Client: The target is an HK97 gp10 family phage protein from an unclassified Sphingomonas.

Target sequence: MRPRFRIEGLDEMDERLRRVGEALEDRDQVVPVLMEALEPVAERTRQIVPVRSGKLRDDITVSDQAEGESSGELAAYVGPTPDAYYAVDVEMGRPAEISASGREYDATQAHPFMRPAWDEQESDIVQAVADGLTGILHRAAKG

Starting minibinder: SLKKKLKEKREKLLKKLIKRRARATIVVDDDDDDDDDDEGRRRRRRRKKKKRYYFRDKLNTKELKALARAIYYPKFVDEEELKQ

A model of the two together, with the target as the first chain:
Amino acid sequence: MRPRFRIEGLDEMDERLRRVGEALEDRDQVVPVLMEALEPVAERTRQIVPVRSGKLRDDITVSDQAEGESSGELAAYVGPTPDAYYAVDVEMGRPAEISASGREYDATQAHPFMRPAWDEQESDIVQAVADGLTGILHRAAKG
Amino acid sequence: SLKKKLKEKREKLLKKLIKRRARATIVVDDDDDDDDDDEGRRRRRRRKKKKRYYFRDKLNTKELKALARAIYYPKFVDEEELKQ
């Protein structure tokens, strides 16, 4: 008859690994971290956007949803809502065009506001996400 | 100290992994969905000319689990990092 050993610590380590894995799948903890990391981008974007586009400035938001994206994903988004349909033309410009009815549309010069804000903030976004996720993981690992 | 160096290396690895996953995405969506259709007969085709532009920060579940393993098993990762 062989005695059975109970290896203490192994059960605690398995439980810790389980909690750590579950914590990063917890939308209620992770998505706020992603959204908070994007708020400085939204603020900077509002500062850059052309003044005459007061509606565009007011339409810049951070959200956990965007059209065309699946719900339930661990994601956050920053930019104008669909109501600001002209935002792409403001950002990228458009060439002169002639409509099917023969109307002429002048070229629109690009006035980038999202790209510069993102490029300035990218390192801080990564840092904020890393810090927030690290905090979640450390709390989950400790129990 | 060695503890501090190991912690710094783990944080650097974490940031590197997150940076590779936190991507800016320009979504060009053909969202002309006929809210203001004038003719009606080719509604769906006319509705596909609207474009949207926003950035996203999105993390994949598999990558998150890989990141958790890298943090949870620091000794193995730290020894490899120390050789560099």

Consultant: All structures and binding effects discussed here come from prediction, not from laboratory measurement.

Client: The first variant makes I18L, R52L and F55Q in the binder, whose starting form has no reliable placement on the target. Is that predicted to weaken the interaction?

Consultant: Yes, it weakens it, though the comparison is uncertain because the variant has no reliable placement either. No contacts explain the difference, and we keep the starting sequence.

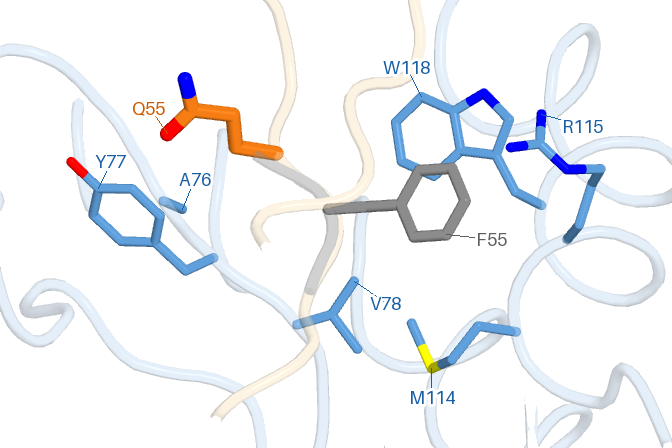
Binder mutation F55Q near target V78, M114 and W118, with the old side chain gray, the new one orange and target residues blue. Only one of the repeated predictions is pictured each time, with dashes for its possible hydrogen bonds; a bond that most other predictions lack is treated as absent in the text.

Client: Take I26F in the binder's first strand, with Y53M, F55V and D57A in its second. None has dependable contacts yet. Is the set neutral for predicted binding?

Consultant: No, it is highly beneficial and becomes the working design. F26 lies against target M114, R115 and W118, while M53 nestles among target P80, A87, V88, E91, F113 and M114. V55 touches target V78 and W118, and A57 meets target L38. Backbone hydrogen bonds join V55 to target V78 and A57 to target A76. The binder probably extends the target's sheet while covering nonpolar surface, though no single mutation can take the credit.

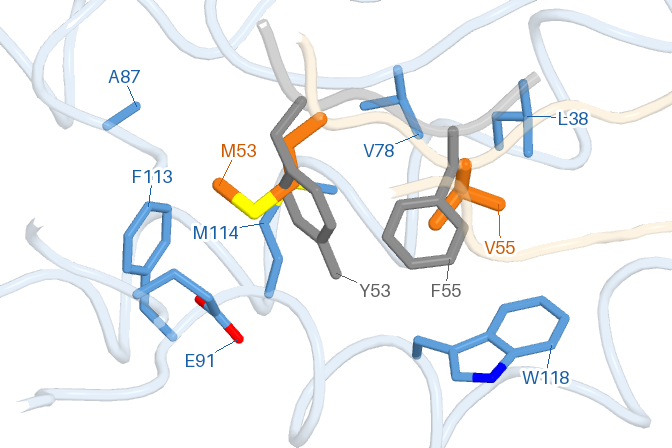
Y53M and F55V with target V78, A87, F113, M114 and W118.

Client: Now K15E, K19I, K65P and Y72F. Binder K15 and K65 form salt bridges with target D131 and E25, while K19 and Y72 hydrogen-bond to target Q127 and H138. Would you expect a stronger or weaker binder?

Consultant: Neither; predicted binding is comparable, so the working design stays. E15 hydrogen-bonds to target Q127 but sits near the like-charged D131. I19 touches target V126, P65 target G21 and E25, and F72 target L137, H138 and A141. The lost polar bonds seem dispensable, unless other changes offset them.

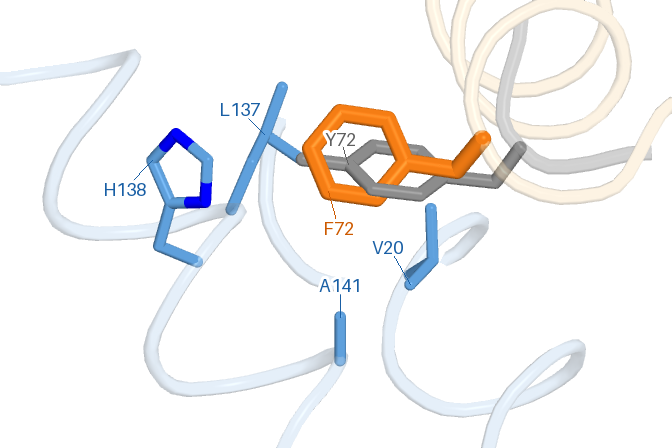
Y72F with target V20, L137, H138 and A141.

Client: Consider E11D, K15E, K19L and K62W. Binder E11 touches target T134 and H138, the lysines at 15 and 19 engage target D131 and Q127, and K62 grazes target G72. I claim this variant and the working design bind about equally in the prediction. True or false?

Consultant: False; it is predicted to bind worse and is dropped. D11 hydrogen-bonds to target H138 but loses T134, E15 again approaches target D131, L19 touches target V126 and A130, and W62 adds little. Binder I18 also loses target V129. Since K15E was tolerated before, thinner packing along the first helix may matter more than charge.

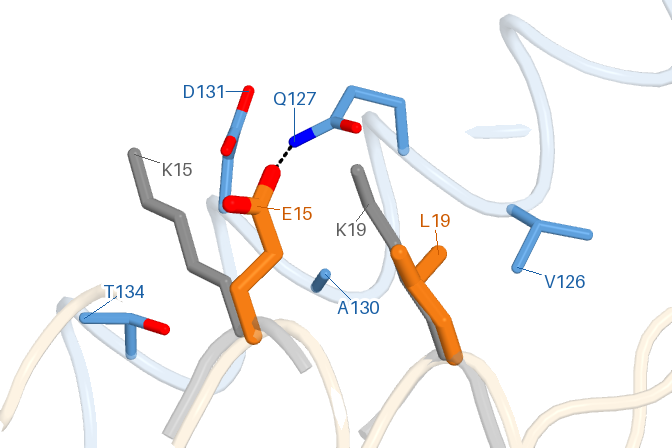
K15E and K19L with target V126, Q127, A130 and D131.

Client: Binder A24 rests on target W118 and I125, R43 has no lasting contact, L59 touches target L133 and bonds to the L74 backbone, and Y72 meets target V20, L137, H138 and A141. True or false: A24M, R43M, L59K and Y72L strengthen predicted binding.

Consultant: False; it gets much weaker, with no reliable placement left, so we discard them. Methionine may crowd alanine's space, and lysine brings charge to a nonpolar contact, but neither effect is isolated.

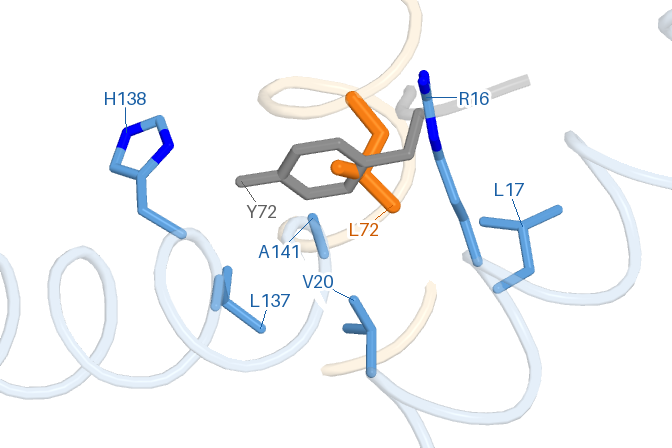
Y72L with target V20, L137, H138 and A141.

Client: Binder D29 has no persistent target contact. Tell me whether D29K gains or loses predicted affinity.

Consultant: Neither; it is unchanged, and we keep D29. The lysine finds no steady partner either, which probably explains why reversing the charge matters little.

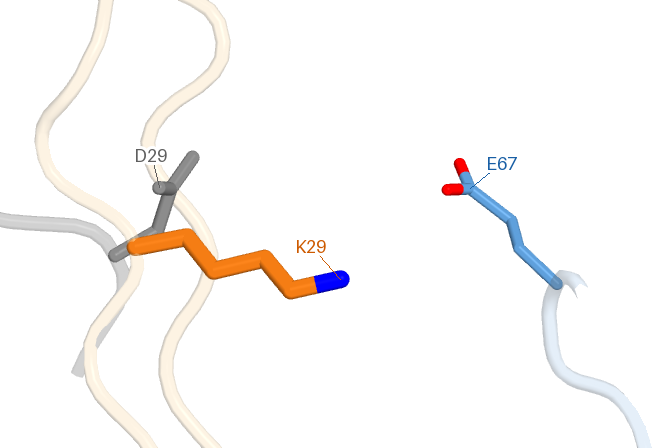
D29K with target E67.

Client: Binder A24 and F26 flank target W118, L59 touches target L133, and K65 pairs with target E25. Do A24Q, F26A, L59F and K65E weaken the modelled interaction?

Consultant: Yes, severely. The binder has no dependable placement, and the variant is rejected. Possible causes include losing the ring at 26, crowding at 24 or 59, and setting a negative charge beside target E25.

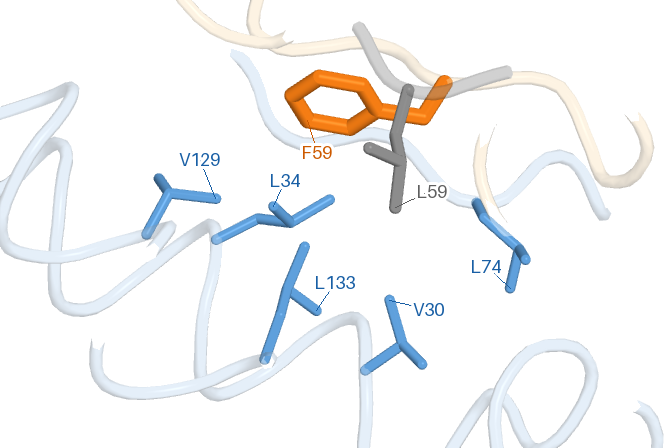
L59F with target L34, L74 and L133.

Client: Binder T61, in the third helix, touches target L24 and L74 and hydrogen-bonds to the G72 backbone. Is T61V neutral for predicted binding?

Consultant: No, it is beneficial and joins the working design. V61 keeps the backbone-to-backbone bond with target G72 and sits against G72 and L74. Valine resembles threonine in shape but has a methyl in place of the hydroxyl, which likely suits these leucine-rich surroundings despite the lost side-chain bond.

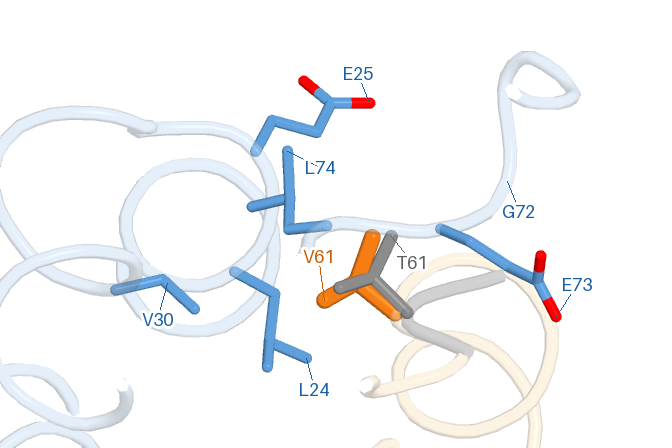
T61V with target L24, G72 and L74.

Client: Binder R45, K48 and P74 have no lasting target contacts. With R45V, K48R and P74N, would you predict a stronger or weaker binder?

Consultant: Stronger, and all three are carried forward. R48 forms a salt bridge with target D89, although the positive R94 is nearby. V45 just brushes target A100, and N74 has no steady contact. Binder R69 and Y72 gain hydrogen bonds to the backbones of target L17 and H138. Arginine's reach may help, as may removing a proline from the third helix, but their contributions cannot be separated.

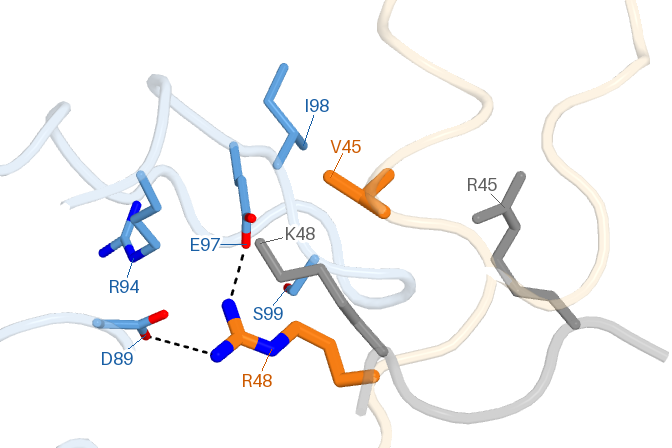
K48R and R45V with target D89, R94 and E97, the old binder laid onto the new pose.

Client: Next are R44E, K58T, K75F and E79Q. Binder R44 has no steady contact, K58 forms a salt bridge with target E73, and target R16 lies near K75 and pairs with E79. My claim is that predicted binding stays about equal. True or false?

Consultant: True, and the working design stands. Both salt bridges go: T58 retains only target A75, and Q79 grazes target R16. E44 stays free, while F75 reaches target H138. New packing and relief of the repulsion at 75 may offset the losses.

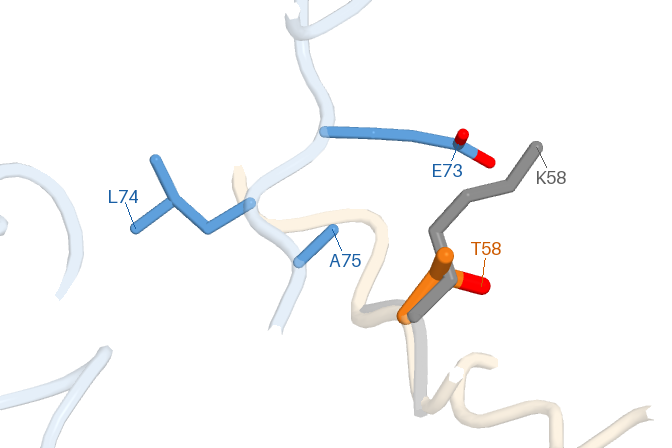
K58T with target E73, L74 and A75.

Client: Binder D29 and K83 have no steady partners, while Y72 hydrogen-bonds to target H138. True or false: D29K, Y72F and K83L strengthen predicted binding.

Consultant: False; it is essentially unchanged, so none is kept. K29 and L83 stay unengaged, and F72 covers target V20, L137, H138 and A141. Binder E11 gains a hydrogen bond to target H138, while binder K51 and E79 lose their salt bridges. Again, the ring at 72 seems to matter more than its hydroxyl.

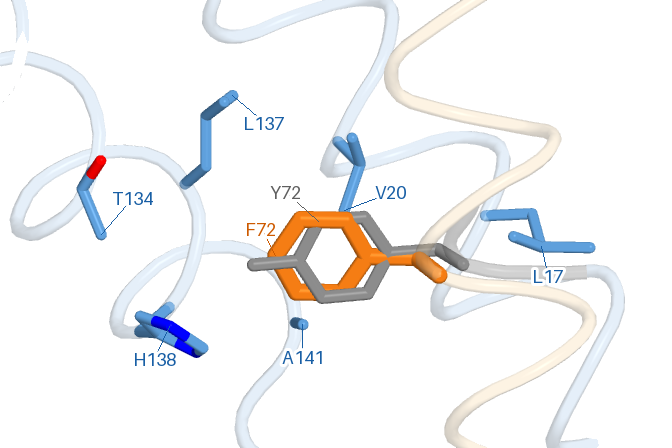
Y72F with target V20, L137, H138 and A141.

Client: Binder R42, in the second helix, makes no lasting target contact. Does R42D gain or lose predicted affinity?

Consultant: Neither, so R42 remains. Aspartate makes no steady contact either, and the position is probably too remote for its charge to count.

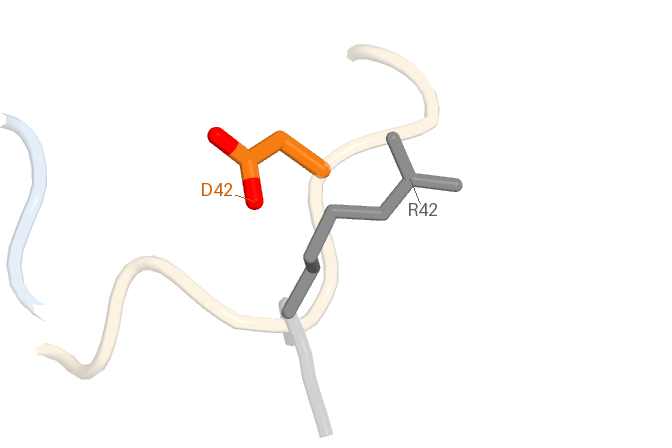
R42D, the old binder laid onto the new pose, with no target residue close enough to draw.

Client: Binder E39 sits in a loop without a steady target partner. Is E39D expected to weaken the interaction?

Consultant: No, it is essentially unaffected, and we keep E39. Shortening a side chain away from the interface while preserving its charge plausibly changes little.

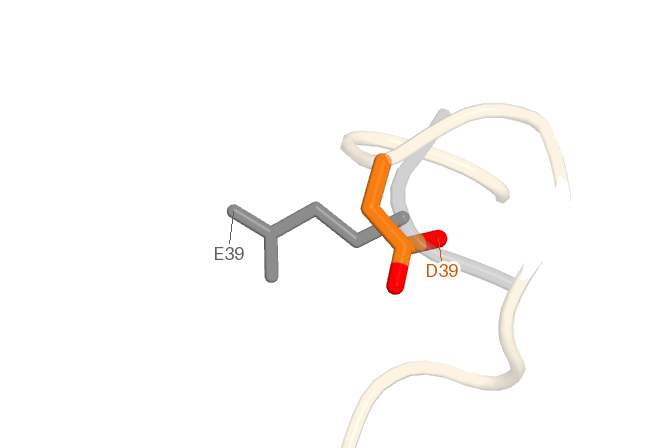
E39D, with no target residue near enough to show.

Client: Binder K51 touches target V88 and pairs with D89, V55 meets target V78, M114 and W118, and A68 skims target V20, L24 and L137. Are K51M, V55I and A68M together neutral in the prediction?

Consultant: No, they are detrimental and are set aside. M51 keeps target V88 but loses the salt bridge, I55 adds target V41, and M68 presses on target V20 and L137. Meanwhile binder R69 loses target L17 and G21, and binder Y72 shifts from target L137 to L17. The added bulk may displace the third helix, so new contacts come at the expense of existing ones.

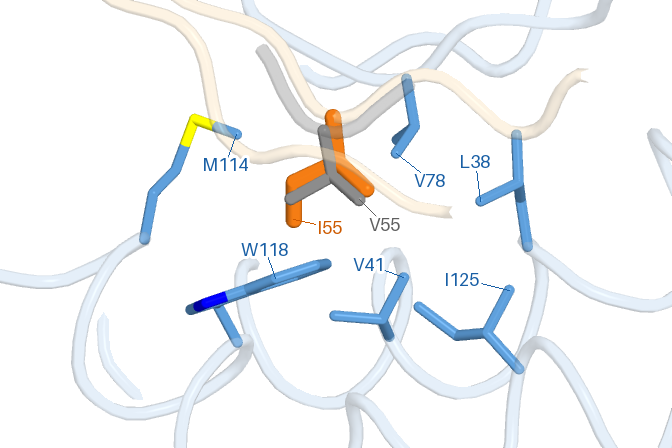
V55I with target V41, V78, M114 and W118.

Client: Binder D29 still has no steady contact. With D29K alone on the present working design, would you expect stronger or weaker binding?

Consultant: Neither; the prediction is comparable, and D29 stays. This time binder K29 and R52 both form salt bridges with target E67, while binder K51 loses its bridge to target D89. Trading such surface pairs appears to bring little.

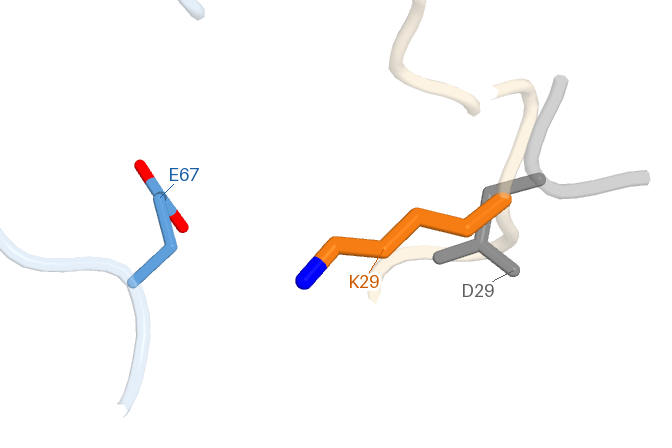
D29K beside target E67.

Client: Take K7D, K15L, K58D and F76D. Binder K7 has no steady partner, K15 and K58 pair with target D131 and E73, and F76 lies against target M13, R16, L17 and A141. I claim predicted binding is about equal. True or false?

Consultant: False; the variant is predicted to bind far worse and is discarded. D7 gains a salt bridge with target R16, but L15 keeps only target T134, D58 only target A75, and D76 has no lasting contact. The bridges at 15 and 58 were lost without harm in other variants, so replacing the ring at 76 with a charge is my leading suspect, though it is not isolated.

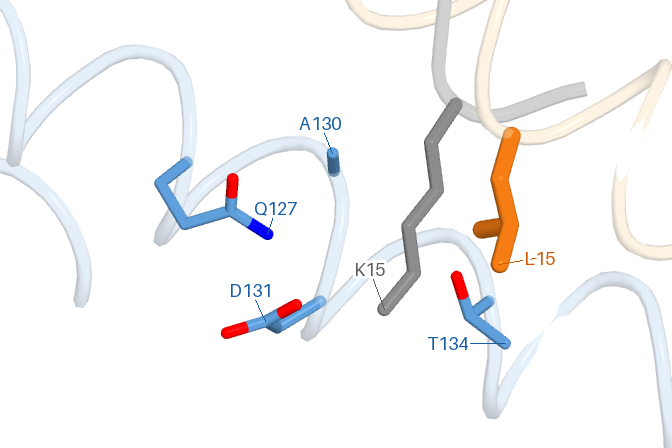
K15L with target A130, D131 and T134.

Client: Binder R41 has no persistent target contact. True or false: R41V strengthens modelled binding.

Consultant: False; it is essentially unchanged, and R41 is retained. Valine finds no partner either, so its nonpolar surface presumably has nothing on the target to cover.

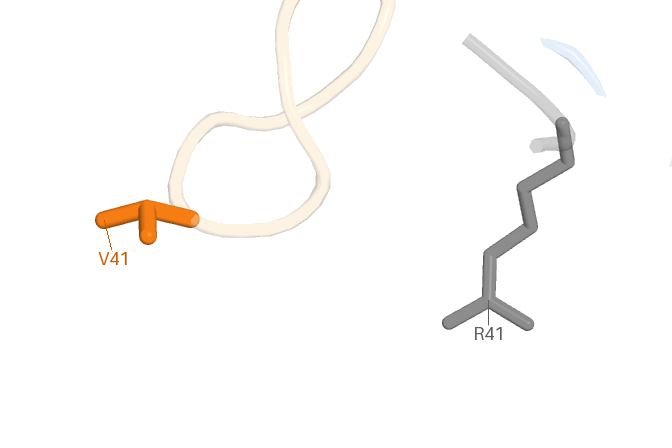
R41V, the old binder laid onto the new pose, with no target residue within drawing range.

Client: Binder I18 touches target V129, A130 and L133, V45 brushes target A100, A68 skims target V20, L24 and L137, and Y72 bonds to target H138. Tell me whether I18M, V45N, A68V and Y72W gain or lose predicted affinity.

Consultant: They lose it and are not adopted. M18 trades target V129 for T134 and L137, N45 has no steady contact, and V68 meets target L24 and L137. W72 touches target L17 and A141 but gives up V20, L137 and H138. Binder R69 again loses target G21. Larger side chains may once more be unseating the third helix.

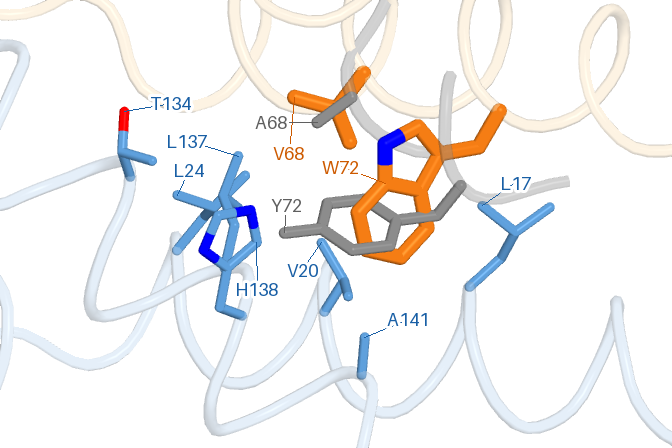
Y72W and A68V with target L17, V20, L24, L137 and A141.

Client: Binder R52 grazes target V88, M53 sits among target residues including P80, E91 and F113, L59 touches target L34 and L133, and L64 meets target L24. Do R52E, M53E, L59Q and L64Y weaken the predicted interaction?

Consultant: Yes, drastically. No reliable placement remains, and the working design stands. Glutamate at 53 would put charge in a largely nonpolar pocket beside target E91, and glutamine at 59 would set a polar group against leucines. Either could contribute.

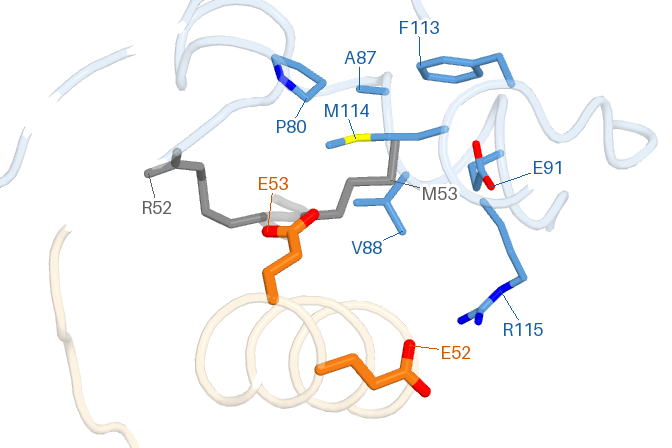
M53E and R52E, the variant laid onto the earlier design's pose, with target P80, V88, E91 and F113.

Client: Which design is best overall?

Consultant: The one carrying I26F, R45V, K48R, Y53M, F55V, D57A, T61V and P74N. It is predicted to bind far better than the start, with a confidently modelled interface.

Its sequence is: SLKKKLKEKREKLLKKLIKRRARATFVVDDDDDDDDDDEGRRRRVRRRKKKRMYVRAKLNVKELKALARAIYYNKFVDEEELKQ

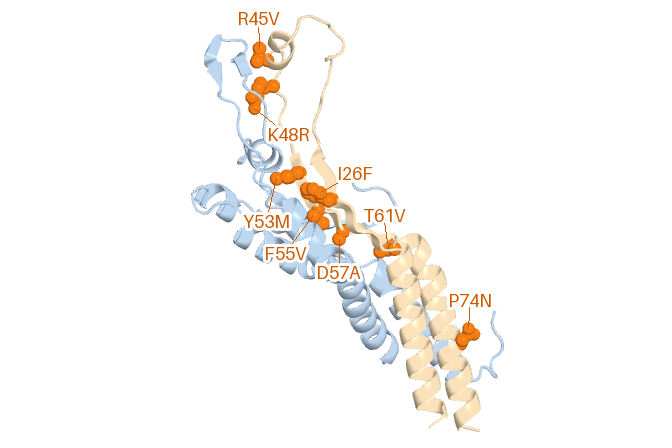
The whole final complex, with the target pale blue, the binder pale orange and side chains that differ from the start as orange spheres.

Client: What does this target want from a binder?

Consultant: The predictions favor a strand that pairs with the backbone of target L74, A76 and V78 and presents nonpolar side chains: methionine at binder 53, compact valine and alanine at 55 and 57, and leucine at 59. Beside it, they favor phenylalanine at 26 and alanine at 24 against target W118. Valine at 61, near target L74, is the one improvement isolated to a single mutation.

In the binder's third helix, they favor a small residue at 68, tyrosine or phenylalanine at 72, and phenylalanine at 76 against target M13, L17 and A141. Isoleucine at 18 holds the first helix against target V129 and L133. Arginine at 48 may help through target D89, but several other salt bridges look expendable, and the changes tried at 29, 39, 41 and 42 matter little.

The predictions argue against charged or polar groups at binder 53, 59 and 76, and against extra bulk at 24, 59, 68 and 72. Those warnings come from combined mutations, so each remains an inference.